Client: A phenylalanine in one helix marks the site on my target, a DUF2442 domain-containing protein from Oscillospiraceae.

Target sequence: MVKLLHGIYNMNTNVVELTYNDGSVLTIDCEEVENFYNVTSCQMADLDWLVYHAPMEYAGLVVSGEMGRYLKGTSLHGIED

Starting minibinder: MSLEEVKKHLESIKPLIIEIVKKFLKAVEKGYPTSPFSLSRTLDDFTVTVSFSADGNFSIEASTDDEEKKELVKKFEEEVRAAV

This is the structural model for those sequences.
């Protein structure tokens, strides 16, 4: 059964990578995300927190299309940054 | 990597590809644009990549110049599109 093993943030490439147990990798270019949502400075700080502390959640928001709503609402480390 | 090994490789990643494509298409259907991302797997020097674009499309391609392997990947993409 294919299972997600972990997510990491690679600061050298500015990429979030999710690795699956079959060797599959889901890759997100963080600059593309930031440009796509035209993030503010506060939103940038929220995303920086996610990639360092919860890269799998960051990836989930991207893949599900929920990132836009997340950026307008509440961050993971508090209410409305 | 042989043609038969390519077929086995594609079948092994197929369930994950279908899962992610379905999630992506659901977001597009709801009108929630997504930023680009990709899903890939490499065995030896053969890489299959599914690219998801901000305009709501996806594509599947492989790192090969071999026309027979390219045709297998094209048929595989058709199977994925039919399954989602």
């Amino acid at each position: 059964m294919v299972k997600l093993l972990h997510g990491i943030y690679n600061m050298n490439t500015n990429v979030v990578e999710l690795t699956y147990n079959d060797g599959s990798v889901l890759t997100i270019d963080c600059e593309e995300v930031e440009n796509f949502y035209n993030v503010t400075s506060c939103q940038m700080a929220d995303l920086d927190w996610l990639v360092y502390h919860a890269p799998m959640e960051y990836a989930g928001l991207v893949v599900s299309g929920e990132m836009g709503r997340y950026l307008k609402g509440t961050s993971l480390h508090g209410i409305e940054d | 990597m042989s043609l038969e090994e390519v077929k086995k490789h594609l079948e092994s990643i197929k369930p994950l590809i279908i899962e992610i494509v379905k999630k992506f298409l659901k977001a597009v259907e709801k009108g929630y644009p997504t930023s680009p991302f990709s899903l890939s797997r490499t065995l030896d020097d053969f890489t299959v990549t599914v690219s998801f674009s901000a305009d709501g499309n996806f594509s599947i391609e492989a790192s090969t110049d071999d026309e027979e392997k390219k045709e297998l990947v094209k048929k595989f993409e058709e199977e994925v599109r039919a399954a989602v």

How do they fit together?

Consultant: The structures and every change in binding here are computed, not measured. That phenylalanine, the target's F36, meets the binder's P33, S35 and A54. The binder's first strand pairs with the target's V25 and T27, while its first helix lies against the target's V2, Y20, L26, V63 and S64.

Client: Is it correct that F37A/S38G outperforms the starting design?

Consultant: No, it is predicted to underperform badly, with no reliable binding pose. The binder's strand residue F37 rests on the target's L26 and V63, and S38 shares a backbone hydrogen bond with T27. Alanine removes the ring and glycine may loosen the strand; either could be responsible.

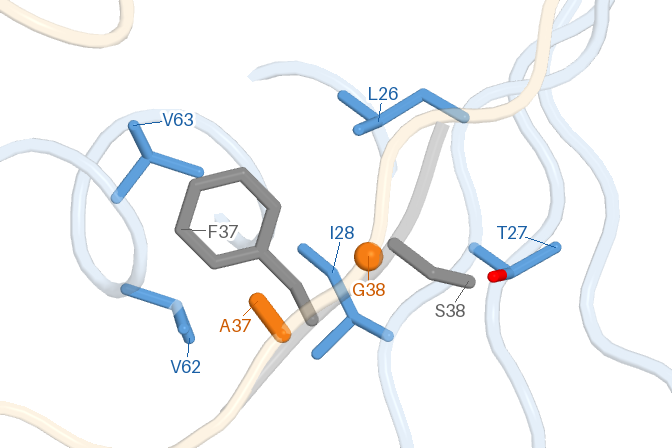
F37A/S38G near target L26, T27 and V63, with old side chains gray, new ones orange and target residues blue. These views use one predicted model apiece and draw its polar contacts as dashes; some don't hold up in repeat predictions, and the text doesn't count them.

Client: Does L16S/R41Y do anything to binding?

Consultant: It weakens predicted binding greatly. Helix residue L16 covers the target's V2 and Y20, which serine no longer holds. On the strand, tyrosine touches the target's S24 and L26 but lacks R41's hydrogen bond to the D22 backbone.

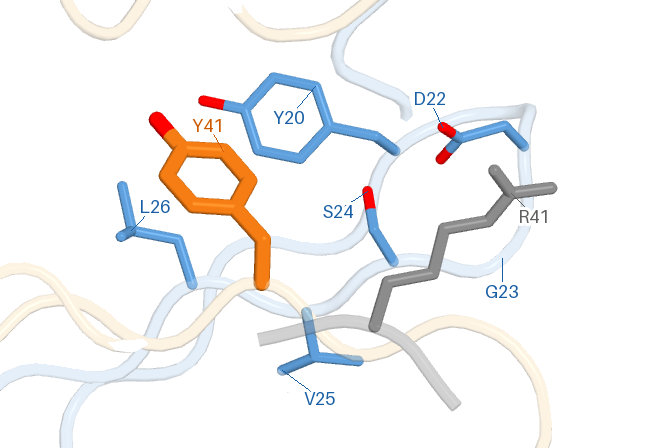
R41Y near target D22, S24 and L26.

Client: Is E19R/Y32K deleterious?

Consultant: No, it is predicted to be advantageous and becomes the best design so far. Helix position 19, previously without a steady contact, hydrogen-bonds to the target's V2 backbone. In the loop, Y32 lay against the target's G65 and R69; lysine keeps G65 and forms a salt bridge with E66, despite R69's nearby positive charge. Either new bond could explain the gain.

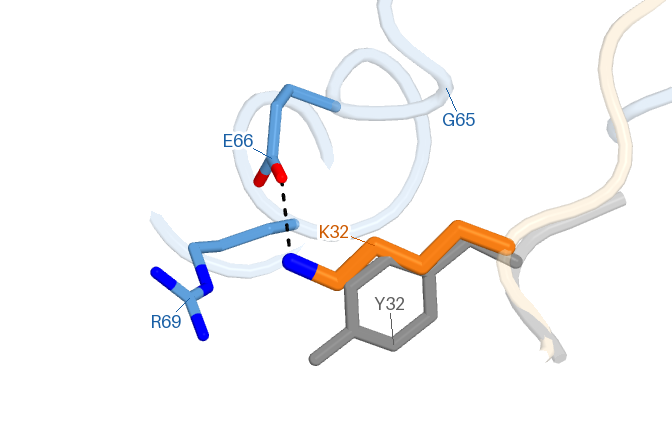
Y32K beside target G65, E66 and R69.

Client: Does T34V/S35A/S38T/E61T outperform that design?

Consultant: No, predicted performance is on par, so the edits are not kept. Loop position 34 still only grazes the target, alanine retains S35's contacts with target V33 and F36, and threonine preserves the backbone bond to T27. The binder's position 61 has no steady contact either way.

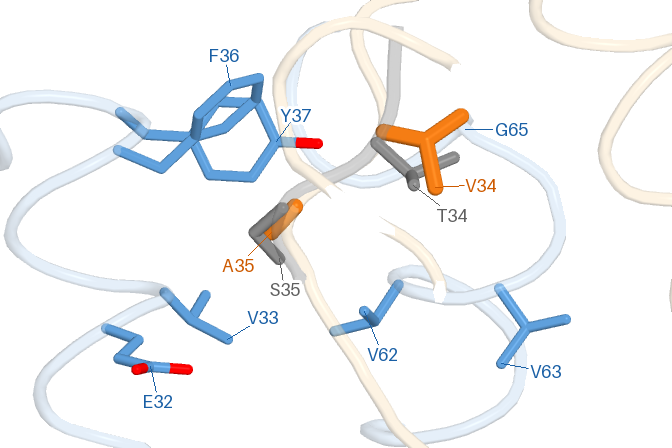
S35A and T34V near target V33, F36 and Y37.

Client: Does K23I/S38T affect binding?

Consultant: Not really; it is predicted to be neutral and is set aside. On the helix, isoleucine keeps K23's contact with the target's V63 but loses S64. The strand pairing with T27 persists, as it uses backbone atoms.

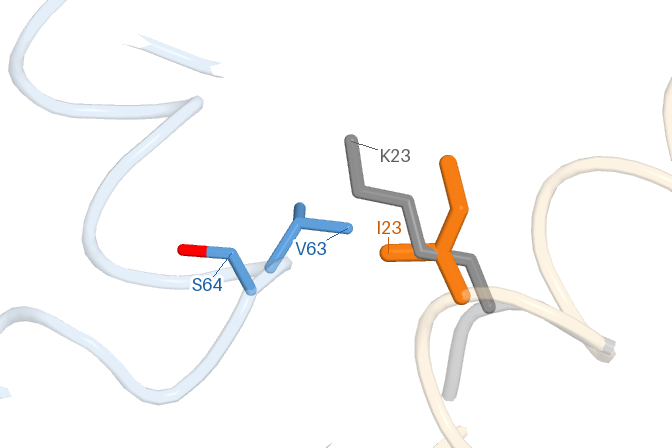
K23I beside target V63 and S64.

Client: Is A27R/K32H deleterious?

Consultant: Yes, severely in the prediction, which finds no dependable pose. The binder's helix residue A27 skims target V63, S64 and G65, where arginine may not fit. Histidine, usually uncharged, would probably also forfeit the salt bridge to the target's E66.

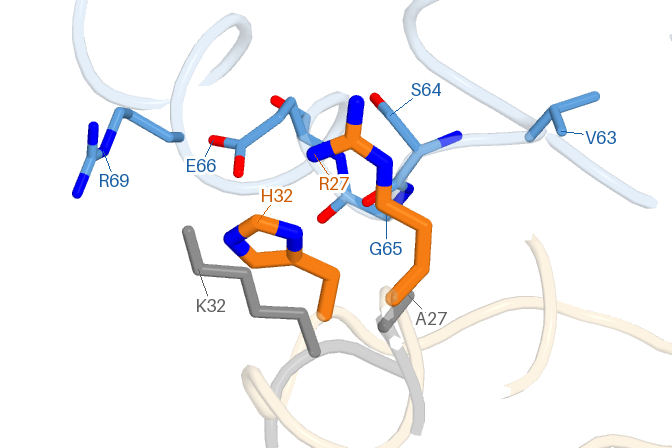
A27R/K32H laid onto the earlier pose, near target S64, G65 and E66.

Client: Would I17A/T34V beat the best design so far?

Consultant: No, the prediction puts them level, and nothing is carried forward. Helix position 17 has no steady target contact before or after, and valine, similar in shape to threonine, makes the same glancing contacts. The binder's P33 gains packing on target Y37, while its P36 loses E32.

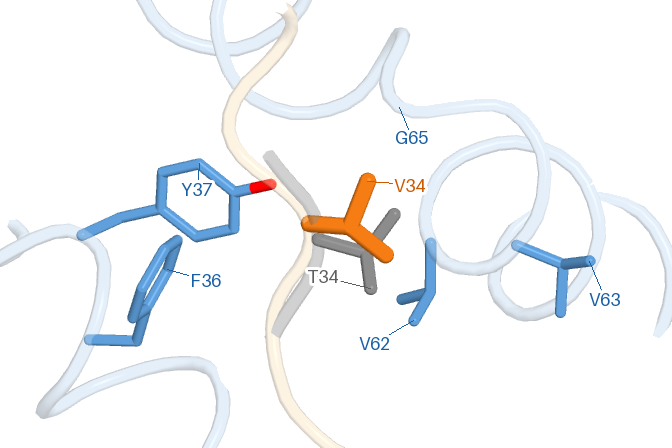
T34V near target F36, Y37 and V63.

Client: What does L16F/K23E/S35L/P36L do to binding?

Consultant: It weakens it sharply in the prediction, leaving no credible pose. All four positions touch the target: L16 at V2 and Y20, K23 at V63 and S64, S35 at V33 and F36, and P36 at E32. Crowding, a reversed charge or a looser loop could each contribute.

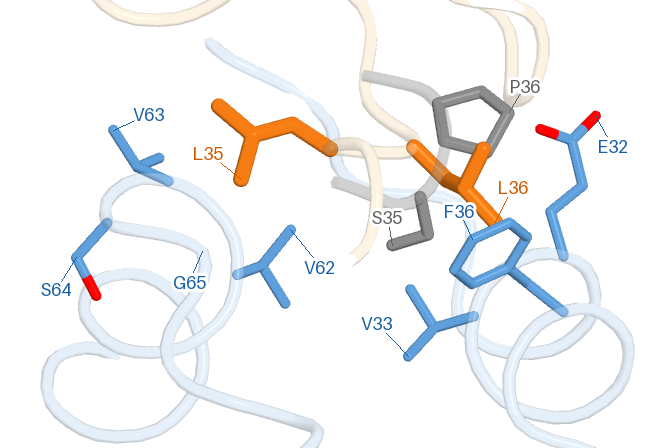
S35L and P36L near target E32, V33 and F36.

Client: Is R19I/K32Q/F37Y/L39M harmful?

Consultant: Yes, the predicted harm is large. Isoleucine loses the hydrogen bond to target V2, and glutamine the salt bridge to E66. On the strand, tyrosine adds contact with target V62 and methionine with Y20, but the binder's L16 and K23 lose hydrophobic contacts, suggesting a shifted helix.

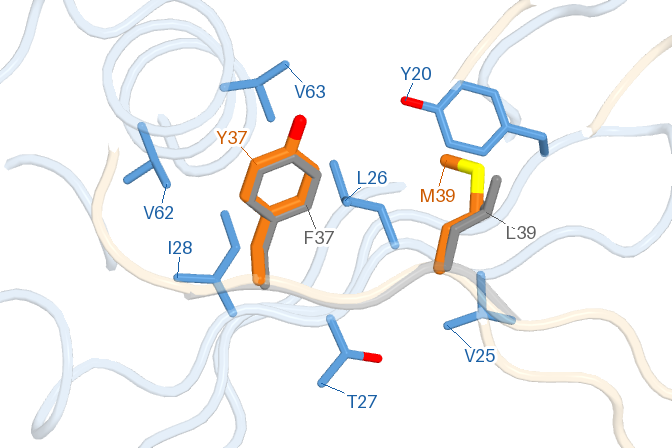
F37Y and L39M near target Y20, L26, V62 and V63.

Client: Is it correct that H9M/K23I/T34V/S38T outperforms the best design so far?

Consultant: Correct, it is predicted to bind better and takes over with all four edits. The binder's I23 keeps target V63, V34 stays at the fringe, and T38 still pairs with T27. Elsewhere, I20 gains packing on target L26, P33 on Y37 and R41 on G23, while P36 slips from E32. Three edits appeared in neutral mutants, and helix position 9 has no steady contact before or after, so the contacts do not single out a cause.

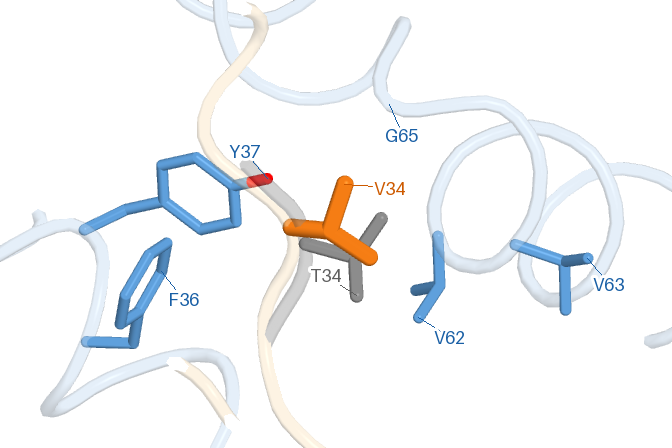
T34V beside target F36, Y37, V62 and V63.

Client: Does M9H/K32Y/T38S/V84A change binding?

Consultant: Yes, predicted binding falls steeply, with no trustworthy pose. Tyrosine cannot form K32's salt bridge with target E66. Serine could still pair with T27, and the binder's positions 9 and 84 had no steady contacts. Three edits restore starting residues, so the contacts hardly explain so large a fall.

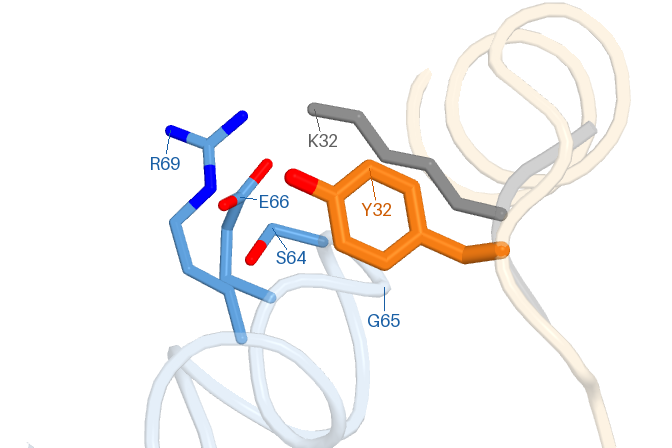
K32Y laid onto the earlier pose, near target G65, E66 and R69.

Client: Is A27L/K32F deleterious?

Consultant: Yes, strongly so by prediction, and no convincing pose emerges. Leucine adds bulk where alanine brushes the target's S64 and G65, and phenylalanine removes the charge facing E66. Their effects cannot be separated.

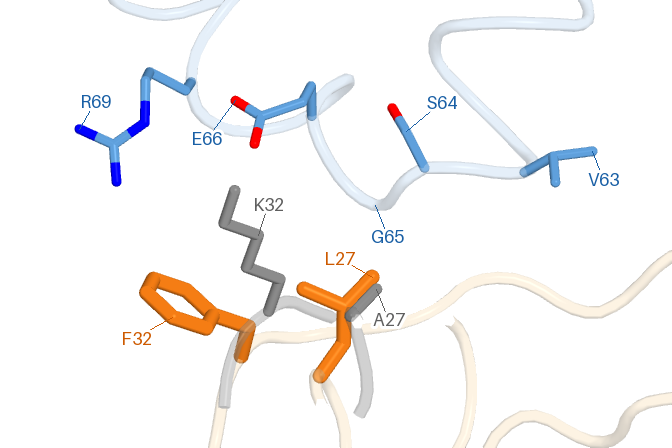
K32F/A27L near target S64, G65 and E66.

Client: Does A27F/R41S outperform the best design so far?

Consultant: No, it is predicted to fall far short, without a reliable pose. The binder keeps K32 this time, which strengthens the suspicion that position 27 lacks room beside target S64 and G65. However, serine probably also loses R41's reach to target D22, G23 and S24.

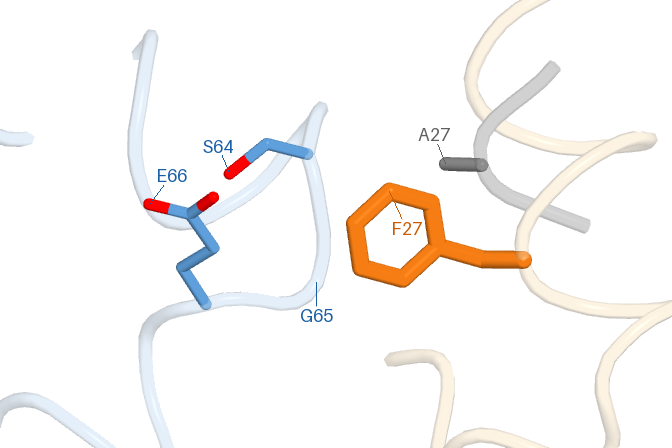
A27F near target S64, G65 and E66.

Client: Does V34I/P36N do anything to binding?

Consultant: It greatly weakens modelled binding, and the pose becomes uncertain. Both loop residues touch the target only lightly, V34 around F36 and V63, and P36 at E32, so lost contacts explain little. Isoleucine may crowd the site, or the loop may need proline's rigidity.

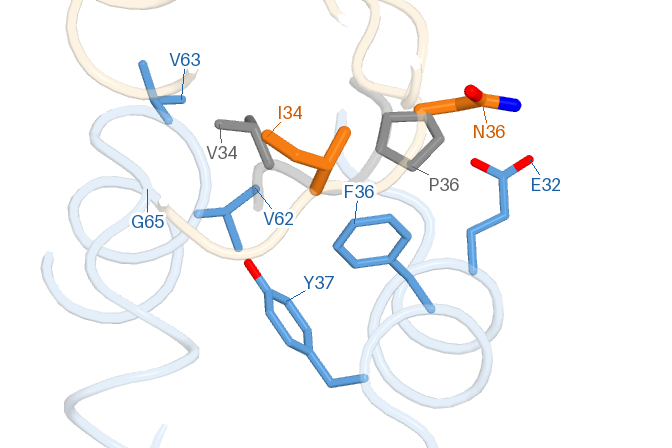
V34I/P36N laid onto the earlier pose, near target E32, F36 and V63.

Client: Is R19L/F37M detrimental?

Consultant: Yes, the prediction is much worse. R19 by now only brushes the target's V2, and leucine makes no steady contact. Methionine keeps target V63 but loses L26, as does the binder's I20. A flexible chain may fill this hydrophobic patch less well than a ring.

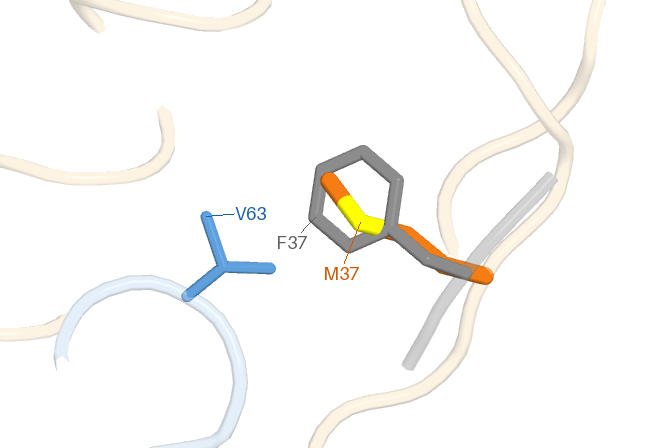
F37M beside target V63, with the old binder laid onto the new pose.

Client: Is R19W/F24L an improvement?

Consultant: No, it is expected to bind far worse. Tryptophan loses the light touch on target V2, while leucine grazes V63 as helix residue F24 does. The binder's I20 loses target L26 and its P33 loses Y37, perhaps because the helix settles differently.

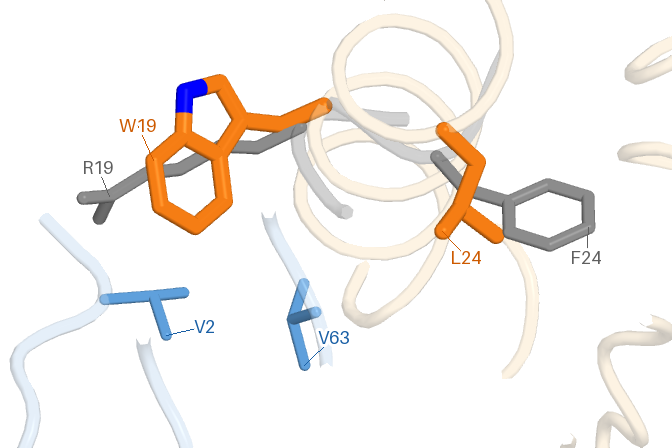
R19W/F24L near target V2 and V63.

Client: Does S35F/T38S have any effect?

Consultant: Yes, predicted binding is much weaker. Phenylalanine adds target E32 and V62 to serine's contacts with V33 and F36, but the binder's A54 loses F36. With the T27 backbone bond intact, crowding by the ring is plausible, though unproven.

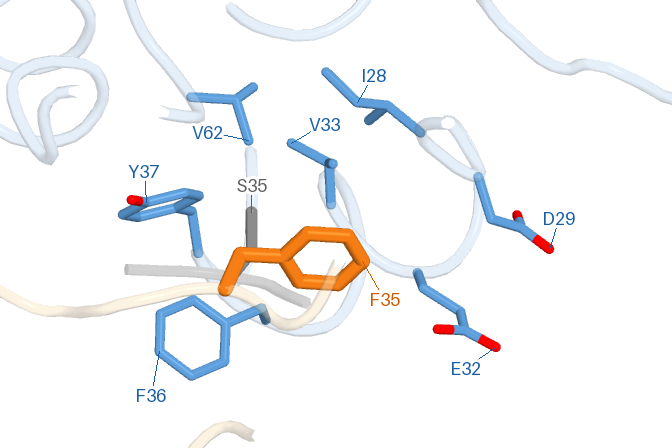
S35F among target E32, V33, F36 and V62.

Client: Is I20A/P36A deleterious?

Consultant: Yes, heavily in the prediction, with no dependable pose. Alanine is probably too short to replace helix residue I20 against the target's L26. Replacing P36, which skims target E32, may also relax the loop.

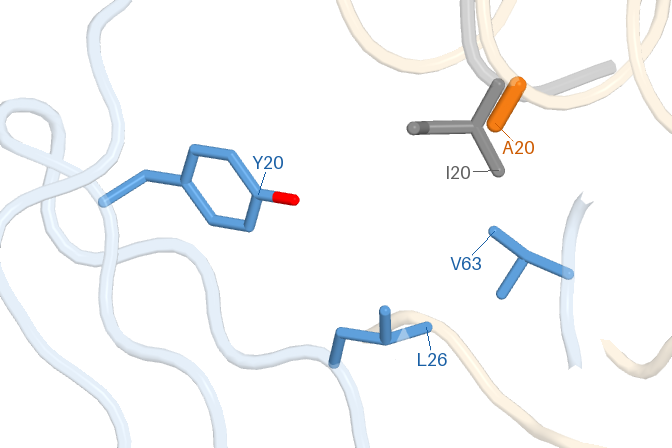
I20A near target Y20, L26 and V63.

Client: Which design is best overall?

Consultant: The one carrying H9M/E19R/K23I/Y32K/T34V/S38T, predicted to bind far better than the start, with a confidently modelled interface.

Final sequence: MSLEEVKKMLESIKPLIIRIVKIFLKAVEKGKPVSPFTLSRTLDDFTVTVSFSADGNFSIEASTDDEEKKELVKKFEEEVRAAV

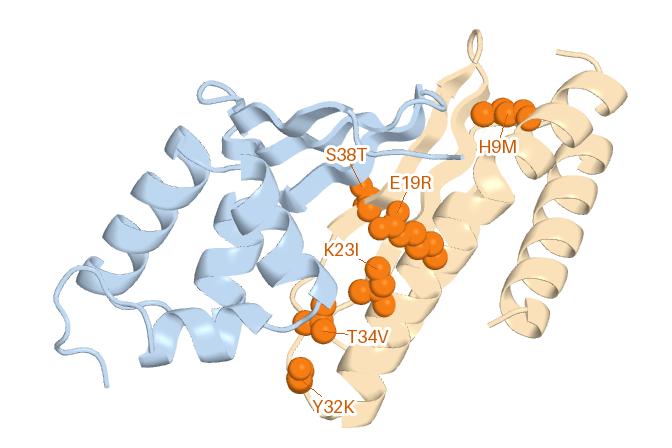
The final complex, with the target pale blue, the binder pale orange and side chains that differ from the start as orange spheres.

Client: What does this target want from a binder?

Consultant: The predictions favor a strand whose positions 38 and 40 pair with the target's T27 and V25, with R41 reaching the D22 backbone. They favor hydrophobic cover: the binder's L16 on target V2 and Y20, I20 and L39 on L26, I23 on V63, and F37 bridging L26 and V63. Around the target's F36, they prefer the binder's compact P33, S35 and A54, with K32 nearby facing target E66.

They disfavor bulk at binder positions 27 and 35, shrinking the hydrophobic anchors, and replacing R19, K32 or P36. Every mutant combines edits, so these preferences for individual positions remain inferences.